# Fitting a minibinder to a guanylyltransferase

How can a small helical protein grip a surface that mixes greasy side chains with exposed polar backbone? Covering the former is favorable, but burying the latter costs hydrogen bonds to water. That is the problem posed by this site on D-glycero-alpha-D-manno-heptose 1-phosphate guanylyltransferase from the Bacteroidota/Chlorobiota group.

Target sequence: MIAVLLAGGKGTRLAPFTISLPKPLMPVGNRPILEILIRQLKDAGVKKVIICVGYLESLIRSYFGDGKKFGVEIVYSSEDEPLGTAGPMKLIAEHLTDTFFFMNGDLFTDINLDEMVNFHRQNKATATIGLTRKMVNIDFGVIKINDKKEFSEWKEKPTLEYLVSMGIYVFEPSVLKHLPDGFYNVPDLIVKLHEVNEKVIGYQYNGNWLDIGRLEDYQRACQQMEELENKNNGK

Starting binder, 71 residues: MSEEEREKRDYEIFREALKEYAREKGMDDEADKADGYDNEELSALFIALTGKFGEKAYFRVEDLMQEIANQ

Predicted structure:
Amino acid sequence: MIAVLLAGGKGTRLAPFTISLPKPLMPVGNRPILEILIRQLKDAGVKKVIICVGYLESLIRSYFGDGKKFGVEIVYSSEDEPLGTAGPMKLIAEHLTDTFFFMNGDLFTDINLDEMVNFHRQNKATATIGLTRKMVNIDFGVIKINDKKEFSEWKEKPTLEYLVSMGIYVFEPSVLKHLPDGFYNVPDLIVKLHEVNEKVIGYQYNGNWLDIGRLEDYQRACQQMEELENKNNGK
Amino acid sequence: MSEEEREKRDYEIFREALKEYAREKGMDDEADKADGYDNEELSALFIALTGKFGEKAYFRVEDLMQEIANQ
């Protein structure tokens, strides 16, 4: 089984013209977040990882090498221009001959990737989206009016629930025939698959999914890695 | 500025940040050698520093890059 990891983005540059290190190399505890992810993929039975690189790619290549020290084969794909989140798949299509993971390279989660791919296959899906529940509180009365501007409903301080993408996907190679040349994003691909009646399903995971760009989430991620290392050392 | 020129500038900023961090850590000889490093050698230096000094090295080098870029 193959996994594709997106690690080539520069991120959003803010004024003044700031510069940063690649987010996939951001350490969580004692290891880059991309290393943690590759080890999770190995544990899920992944043999080959394709890392889509770009910004400061020498750092990525130097750290991960050929993947031997992680028990996987690593191949790199470099893009000359921004291709979006799905466009890189076109560059590496010759490698994507079986069911594959497609993921952002900066995810921190304890999702069971093996269970996700089993769910995908058991349901005979073309694409499976990793989903998590997001709750949004609205601190106001939420009002509905009709086309005549007449009051119809009051919901006082409701909590809304949404299923959001975790940035983790399982795809069949058949998705590749729906990719145009050039720039294309995963949401565009998902909508296209739905429009042509391909089976797109959601795998809901309600465990940890942390944004390491947020200080509170980063601290929690580091704590969770420390706890995991203490458990391993305490045997 | 082209993407190639911007990338070259970013690697030069990275070099200067690594040199300064290495000097902060008393590794003046390594900092001096970094003037002659190619991008792979600079990357190896960064990895060695983060391996030795942990996450503090990552964030300090990033801060130095931002300071140098704003000069």

All structures and outcomes here are computed, so every verdict on binding is a prediction. Replacements are in the binder, and each variant is compared with the parent sequence, the best design so far.

## K33A and E41G

Problem: Suppose we introduce K33A and E41G. What happens to binding?

Solution: Predicted binding stays put. Neither position, in helices 2 and 3, makes steady contact with the target before or after. The parent sequence stays.

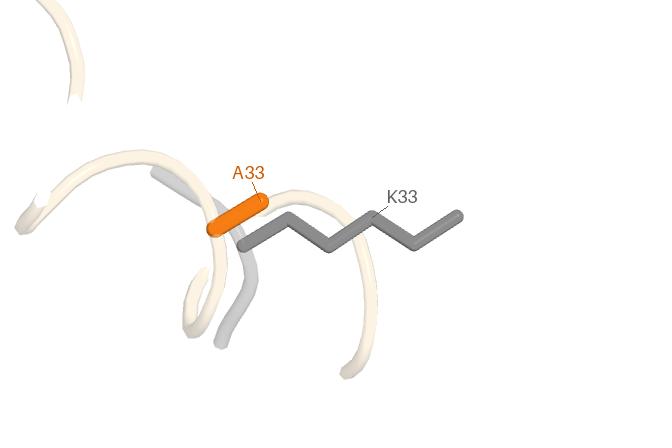
K33A, with no target residue near enough to draw; close-ups show old side chains in gray, new ones in orange and target residues in blue. Only one of the repeated predictions is pictured each time, with dashes for its possible hydrogen bonds; only those that persist from model to model count as bonds in the text.

## Y58H and M65L

Problem: Should the Y58H, M65L variant bind worse than the parent sequence?

Solution: Yes, it is predicted to bind worse. In helix 4, Y58 lies against target L21, L25, M26 and P27 and hydrogen-bonds to the backbone of target P22, while M65 covers target I19 and L21. Neither new residue holds a steady contact, and the binder docks differently. Shorter side chains may fail to reach this greasy patch.

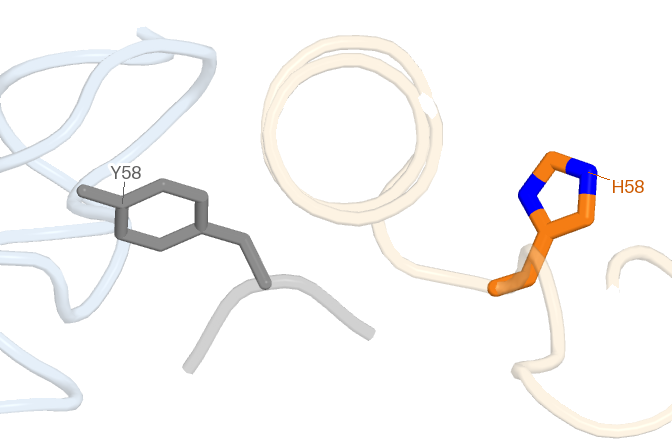
Y58H, with the old binder overlaid on the new pose and no target residue near enough to draw.

## E62R

Problem: Might the E62R variant be expected to bind more poorly?

Solution: No, predicted binding is similar. E62, in helix 4, rests on target S20 and L21 and hydrogen-bonds to the latter's backbone. Arginine meets target L14 instead, in another pose, which may compensate. We keep E62.

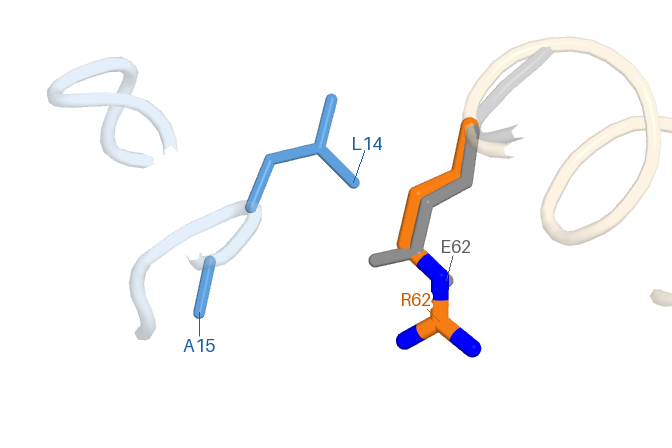
E62R near target L14 and A15, with the old binder overlaid on the new pose.

## Y11F and Q66N

Problem: Could Y11F with Q66N boost affinity?

Solution: Yes, the prediction improves, and this becomes the parent sequence. In helix 1, F11 gives up tyrosine's hydrogen bonds to target S58 and trades contact with target L56 for L59. In helix 4, N66 keeps glutamine's bond to the backbone of target I19, adds one to T18 and touches F17. The pose shifts too, so we cannot apportion the credit.

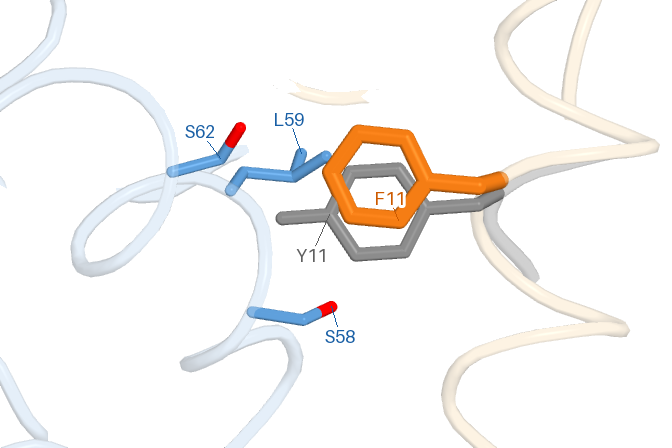
Y11F near target S58, L59 and S62, with the old binder overlaid on the new pose.

## F14Y and F59L

Problem: What happens to binding if we introduce F14Y and F59L?

Solution: Predicted binding falls sharply. The ring at 14, in helix 1, moves from target L59 to I19 as the binder repositions. In helix 4, leucine loses F59's contact with target M26. Either an added hydroxyl or a missing ring could upset the nonpolar fit.

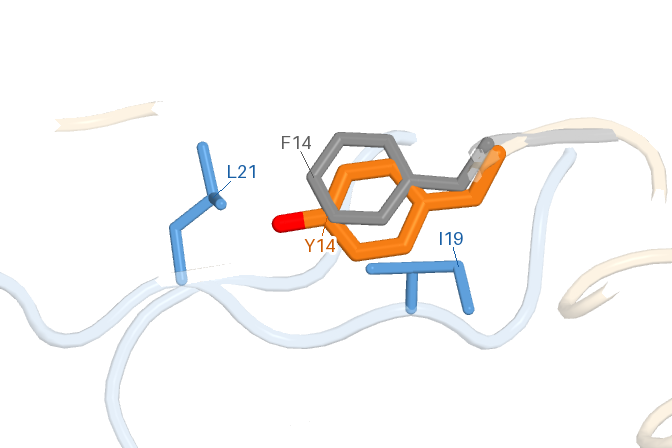
F14Y near target I19 and L21, with the old binder overlaid on the new pose.

## G51Y and E62F

Problem: Should G51Y with E62F bind worse than the parent sequence?

Solution: Yes, far worse in the model. G51, in helix 3, only grazes target G29 and N30, whereas tyrosine reaches target P27, R31, P32 and Y63 and bonds to the L25 backbone. F62 abandons target S20 and L21 for L14, A15 and F17. The new contacts belong to a different pose, perhaps because the original cannot accommodate the added bulk.

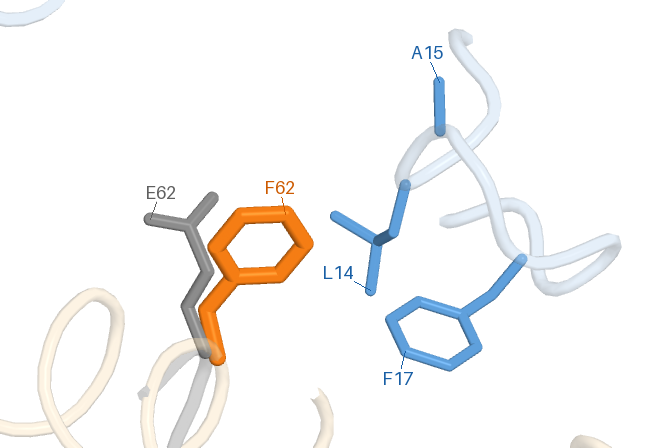
E62F near target L14, A15 and F17, with the old binder overlaid on the new pose.

## S43A

Problem: Might the S43A variant be expected to bind more poorly?

Solution: No, it is predicted to bind better, and we carry it forward. Both residues sit against target S62 and Y63, so the contacts do not explain the gain. Plausibly, alanine stabilizes helix 3 and avoids burying a hydroxyl that has no hydrogen-bond partner on the target in the parent sequence.

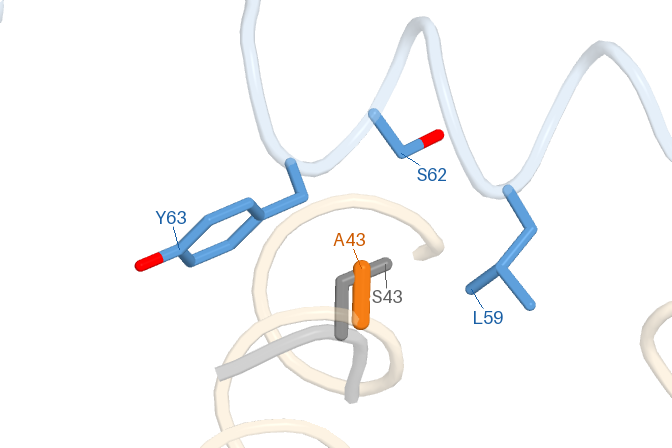
S43A near target L59, S62 and Y63.

## F46L and E55Y

Problem: Could F46L with E55Y boost affinity?

Solution: No, predicted binding is far weaker. In the parent sequence, F46 of helix 3 spans target L21, L25 and L59, and E55 of helix 4 touches target M26 and Y218. The variant has no reliable docking arrangement, so an underfilled patch at 46 or crowding at 55 remains conjecture.

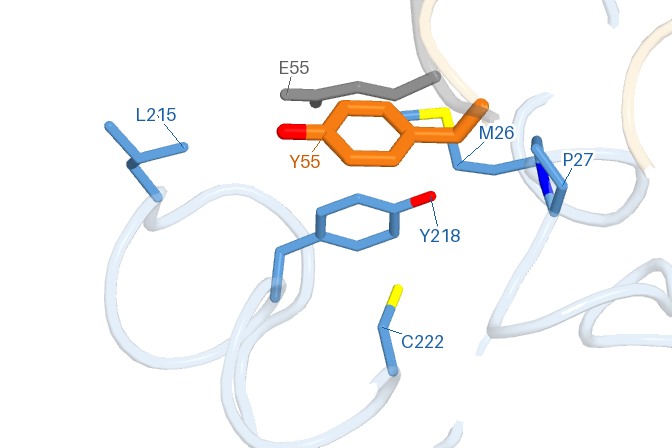
E55Y near target M26, P27 and Y218, with the variant overlaid on the earlier design's pose.

## E3Q and E62Y

Problem: Suppose we introduce E3Q and E62Y. How does binding respond?

Solution: Predicted binding drops steeply. Q3, in helix 1, removes a like-charge pairing with target E57 and only brushes target T18. Y62 leaves target S20 and L21 for L14, A15 and F17, bonding to the A15 backbone. Every replacement of E62 so far accompanies a new pose, suggesting that glutamate helps position the binder, although arginine's pose fares about as well.

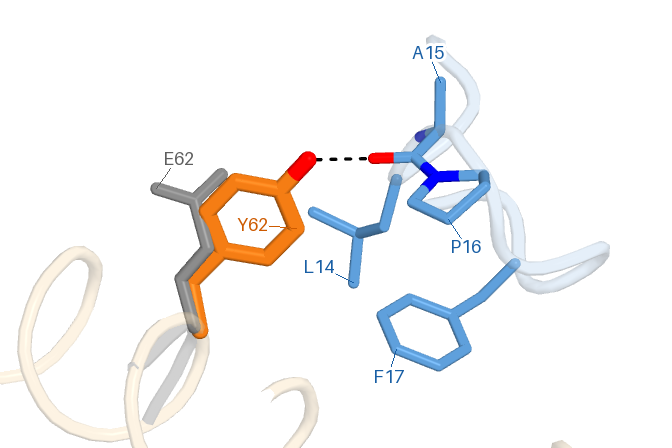
E62Y near target L14, A15, P16 and F17, with the old binder overlaid on the new pose.

## R6E and F46M

Problem: Should the R6E, F46M variant bind worse than the parent sequence?

Solution: Yes, much worse by prediction. Position 6, in helix 1, loses only a glancing contact with target Y55. Methionine at 46 merely skims target L21, where phenylalanine covers L21, L25 and L59. The lost ring is the likelier cause, though it is not tested alone.

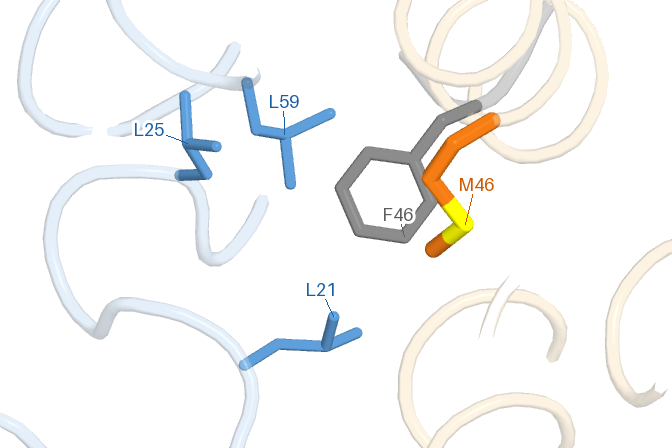
F46M near target L21, L25 and L59.

## Y21F and Y58W

Problem: Might Y21F with Y58W be expected to bind more poorly?

Solution: Yes, far poorer binding is expected. Binder position 21, in helix 1, has no steady contact either way. Y58 now hydrogen-bonds to the backbone of target L21, P22 and K23. Tryptophan makes none of these bonds and, in a changed pose, trades target L25 for T12 and L14. Recalling histidine, we infer that tyrosine's shape and hydroxyl both suit this spot.

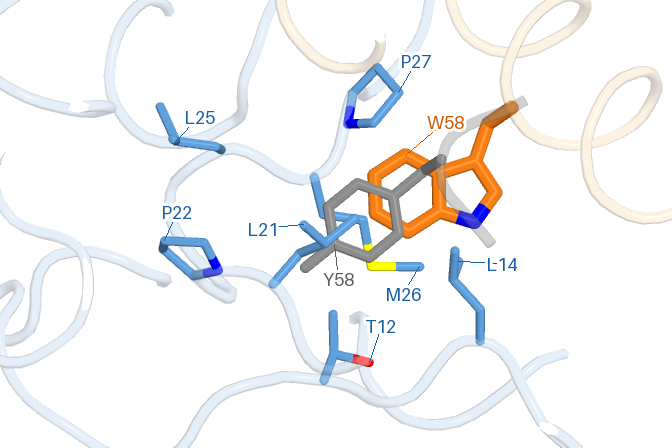
Y58W near target T12, L14, L21, P22, L25, M26 and P27.

## F11M and N66R

Problem: Could F11M with N66R boost affinity?

Solution: Yes, predicted binding rises, giving a new parent sequence. Flexible M11 lies on target L56 and S58, where F11 touches S58 and L59. Longer R66 retains contact with target T18 and I19, keeps the I19 backbone bond and adds a hydrogen bond to S20. Binder E3 also gains a salt bridge to target K10, and binder E7 bonds to the backbone of target E57. Either replacement may be responsible.

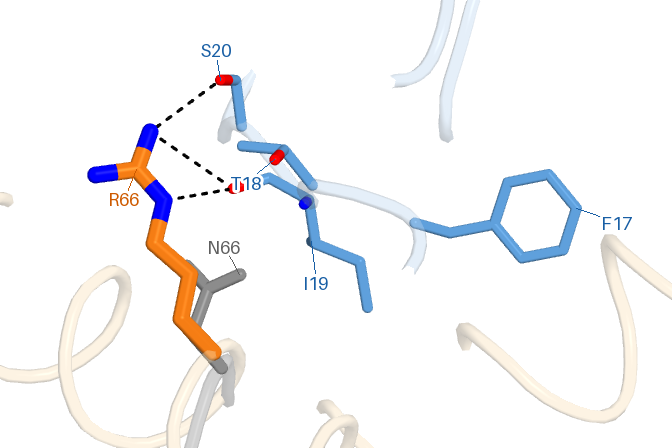
N66R near target F17, T18, I19 and S20.

## I47N and R66N

Problem: What happens to binding with I47N and R66N?

Solution: Predicted binding decreases. In helix 3, I47 contacts target P32 and Y63, but asparagine keeps only Y63. N66 bonds to the backbone of target T18 and I19 but loses arginine's bond to S20. An amide may suit the proline and aromatic ring poorly, though either change could contribute.

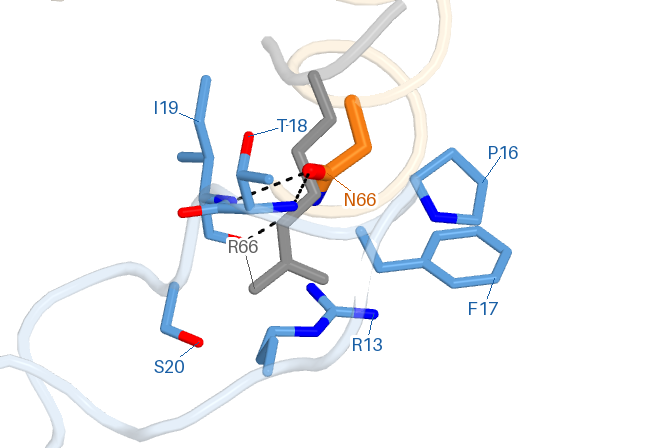
R66N near target R13, P16, F17, T18, I19 and S20.

## R6E and E40L

Problem: Should R6E with E40L bind worse than the parent sequence?

Solution: Yes, the model puts it far behind. R6 lies against target R13 despite their like charges, while E6 meets target T18. In helix 3, E40 grazes target S62, and leucine settles on target L59. Both changes sound favorable, but the binder docks differently, and these contacts do not explain the loss.

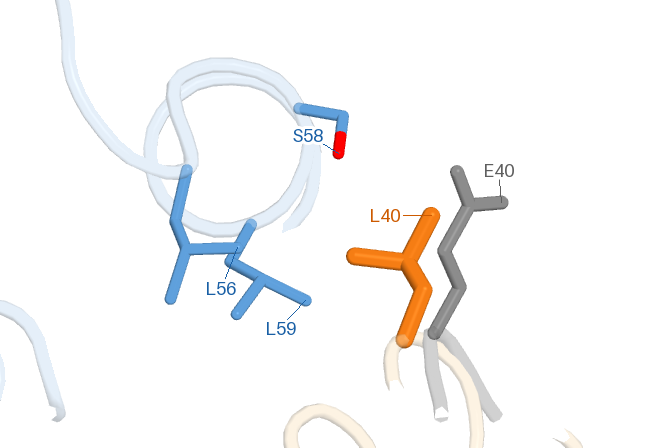
E40L near target L56, S58 and L59, with the old binder overlaid on the new pose.

## M11F and A69L

Problem: Might M11F with A69L be expected to bind more poorly?

Solution: Yes, poorer binding is predicted. F11 trades target L56 for L59. In helix 4, L69 adds target T18 to alanine's contact with I19, but binder R66 stops packing against I19, and binder E3 loses its salt bridge. Leucine may crowd its neighbor, or the ring may displace helix 1.

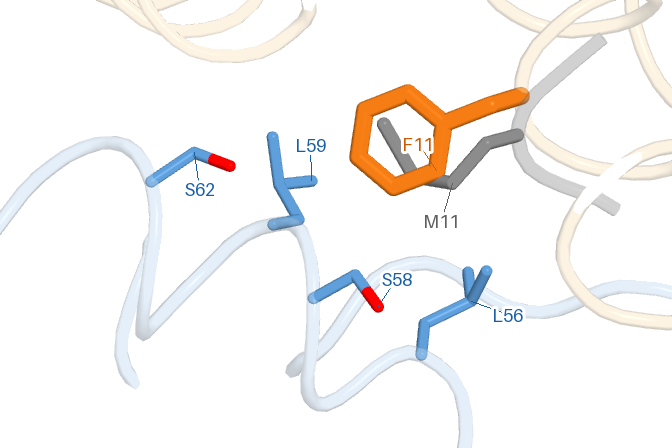
M11F near target L56, S58, L59 and S62.

## M11F and I47N

Problem: Could M11F with I47N boost affinity?

Solution: No, predicted binding is greatly reduced. F11 exchanges target S58 for L59, and binder E7 loses its hydrogen bonds to target E57 and S58. N47 again lets go of target P32, this time bonding to target S62 and the L59 backbone. Those new bonds apparently cannot offset the losses.

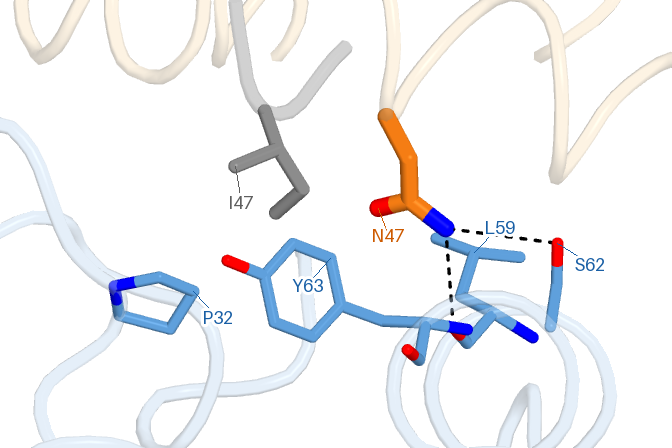
I47N near target P32, L59, S62 and Y63.

## F14Q and F46M

Problem: Suppose we introduce F14Q and F46M. What becomes of binding?

Solution: Predicted binding falls a long way. Both phenylalanines cover target L21 and L59, and F46 also reaches L25. In a different pose, both new residues meet target I19, and Q14 hydrogen-bonds to target S20. Removing both rings probably dismantles the nonpolar center of the interface.

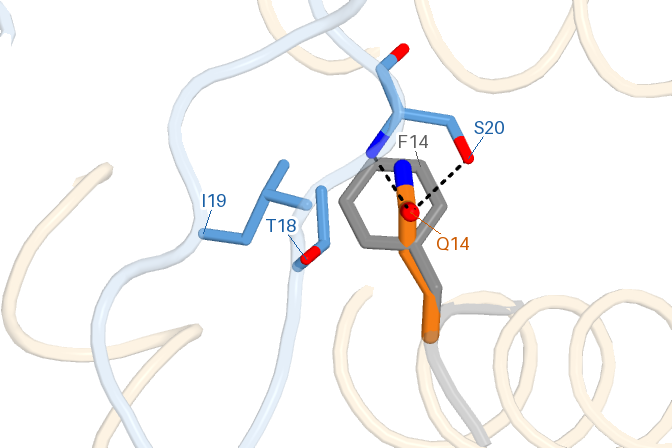
F14Q near target T18, I19 and S20, with the old binder overlaid on the new pose.

## What this target asks of a binder

The best design carries Y11M, S43A and Q66R relative to the start. It is predicted to bind far better, with a confidently modeled interface.

Final sequence: MSEEEREKRDMEIFREALKEYAREKGMDDEADKADGYDNEELAALFIALTGKFGEKAYFRVEDLMREIANQ

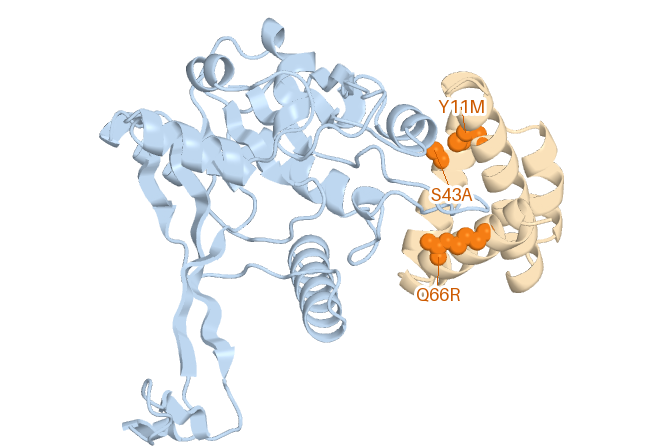
The final complex, with the target in pale blue, the binder in pale orange and side chains that differ from the start as orange spheres.

The predictions favor a nonpolar center: binder F14 and F46 over target L21 and L59, I47 against target P32 and Y63, F59 on target M26, and M65 over target I19 and L21. Binder Y58 supplies both a ring for packing and hydrogen bonds to the backbone of target L21 through K23.

Around that center, they favor small alanine at 43, flexible methionine at 11 and long, polar arginine at 66 to engage the target's T18 to S20 loop. Glutamate at 62 bonds to that loop's continuation at target L21, although arginine fares similarly in another pose.

The predictions disfavor variants that replace the rings at 14, 46 or 58, put asparagine at 47, or put an aromatic at 62. These changes all come in pairs, so individual blame is uncertain, and only S43A shows a predicted gain on its own.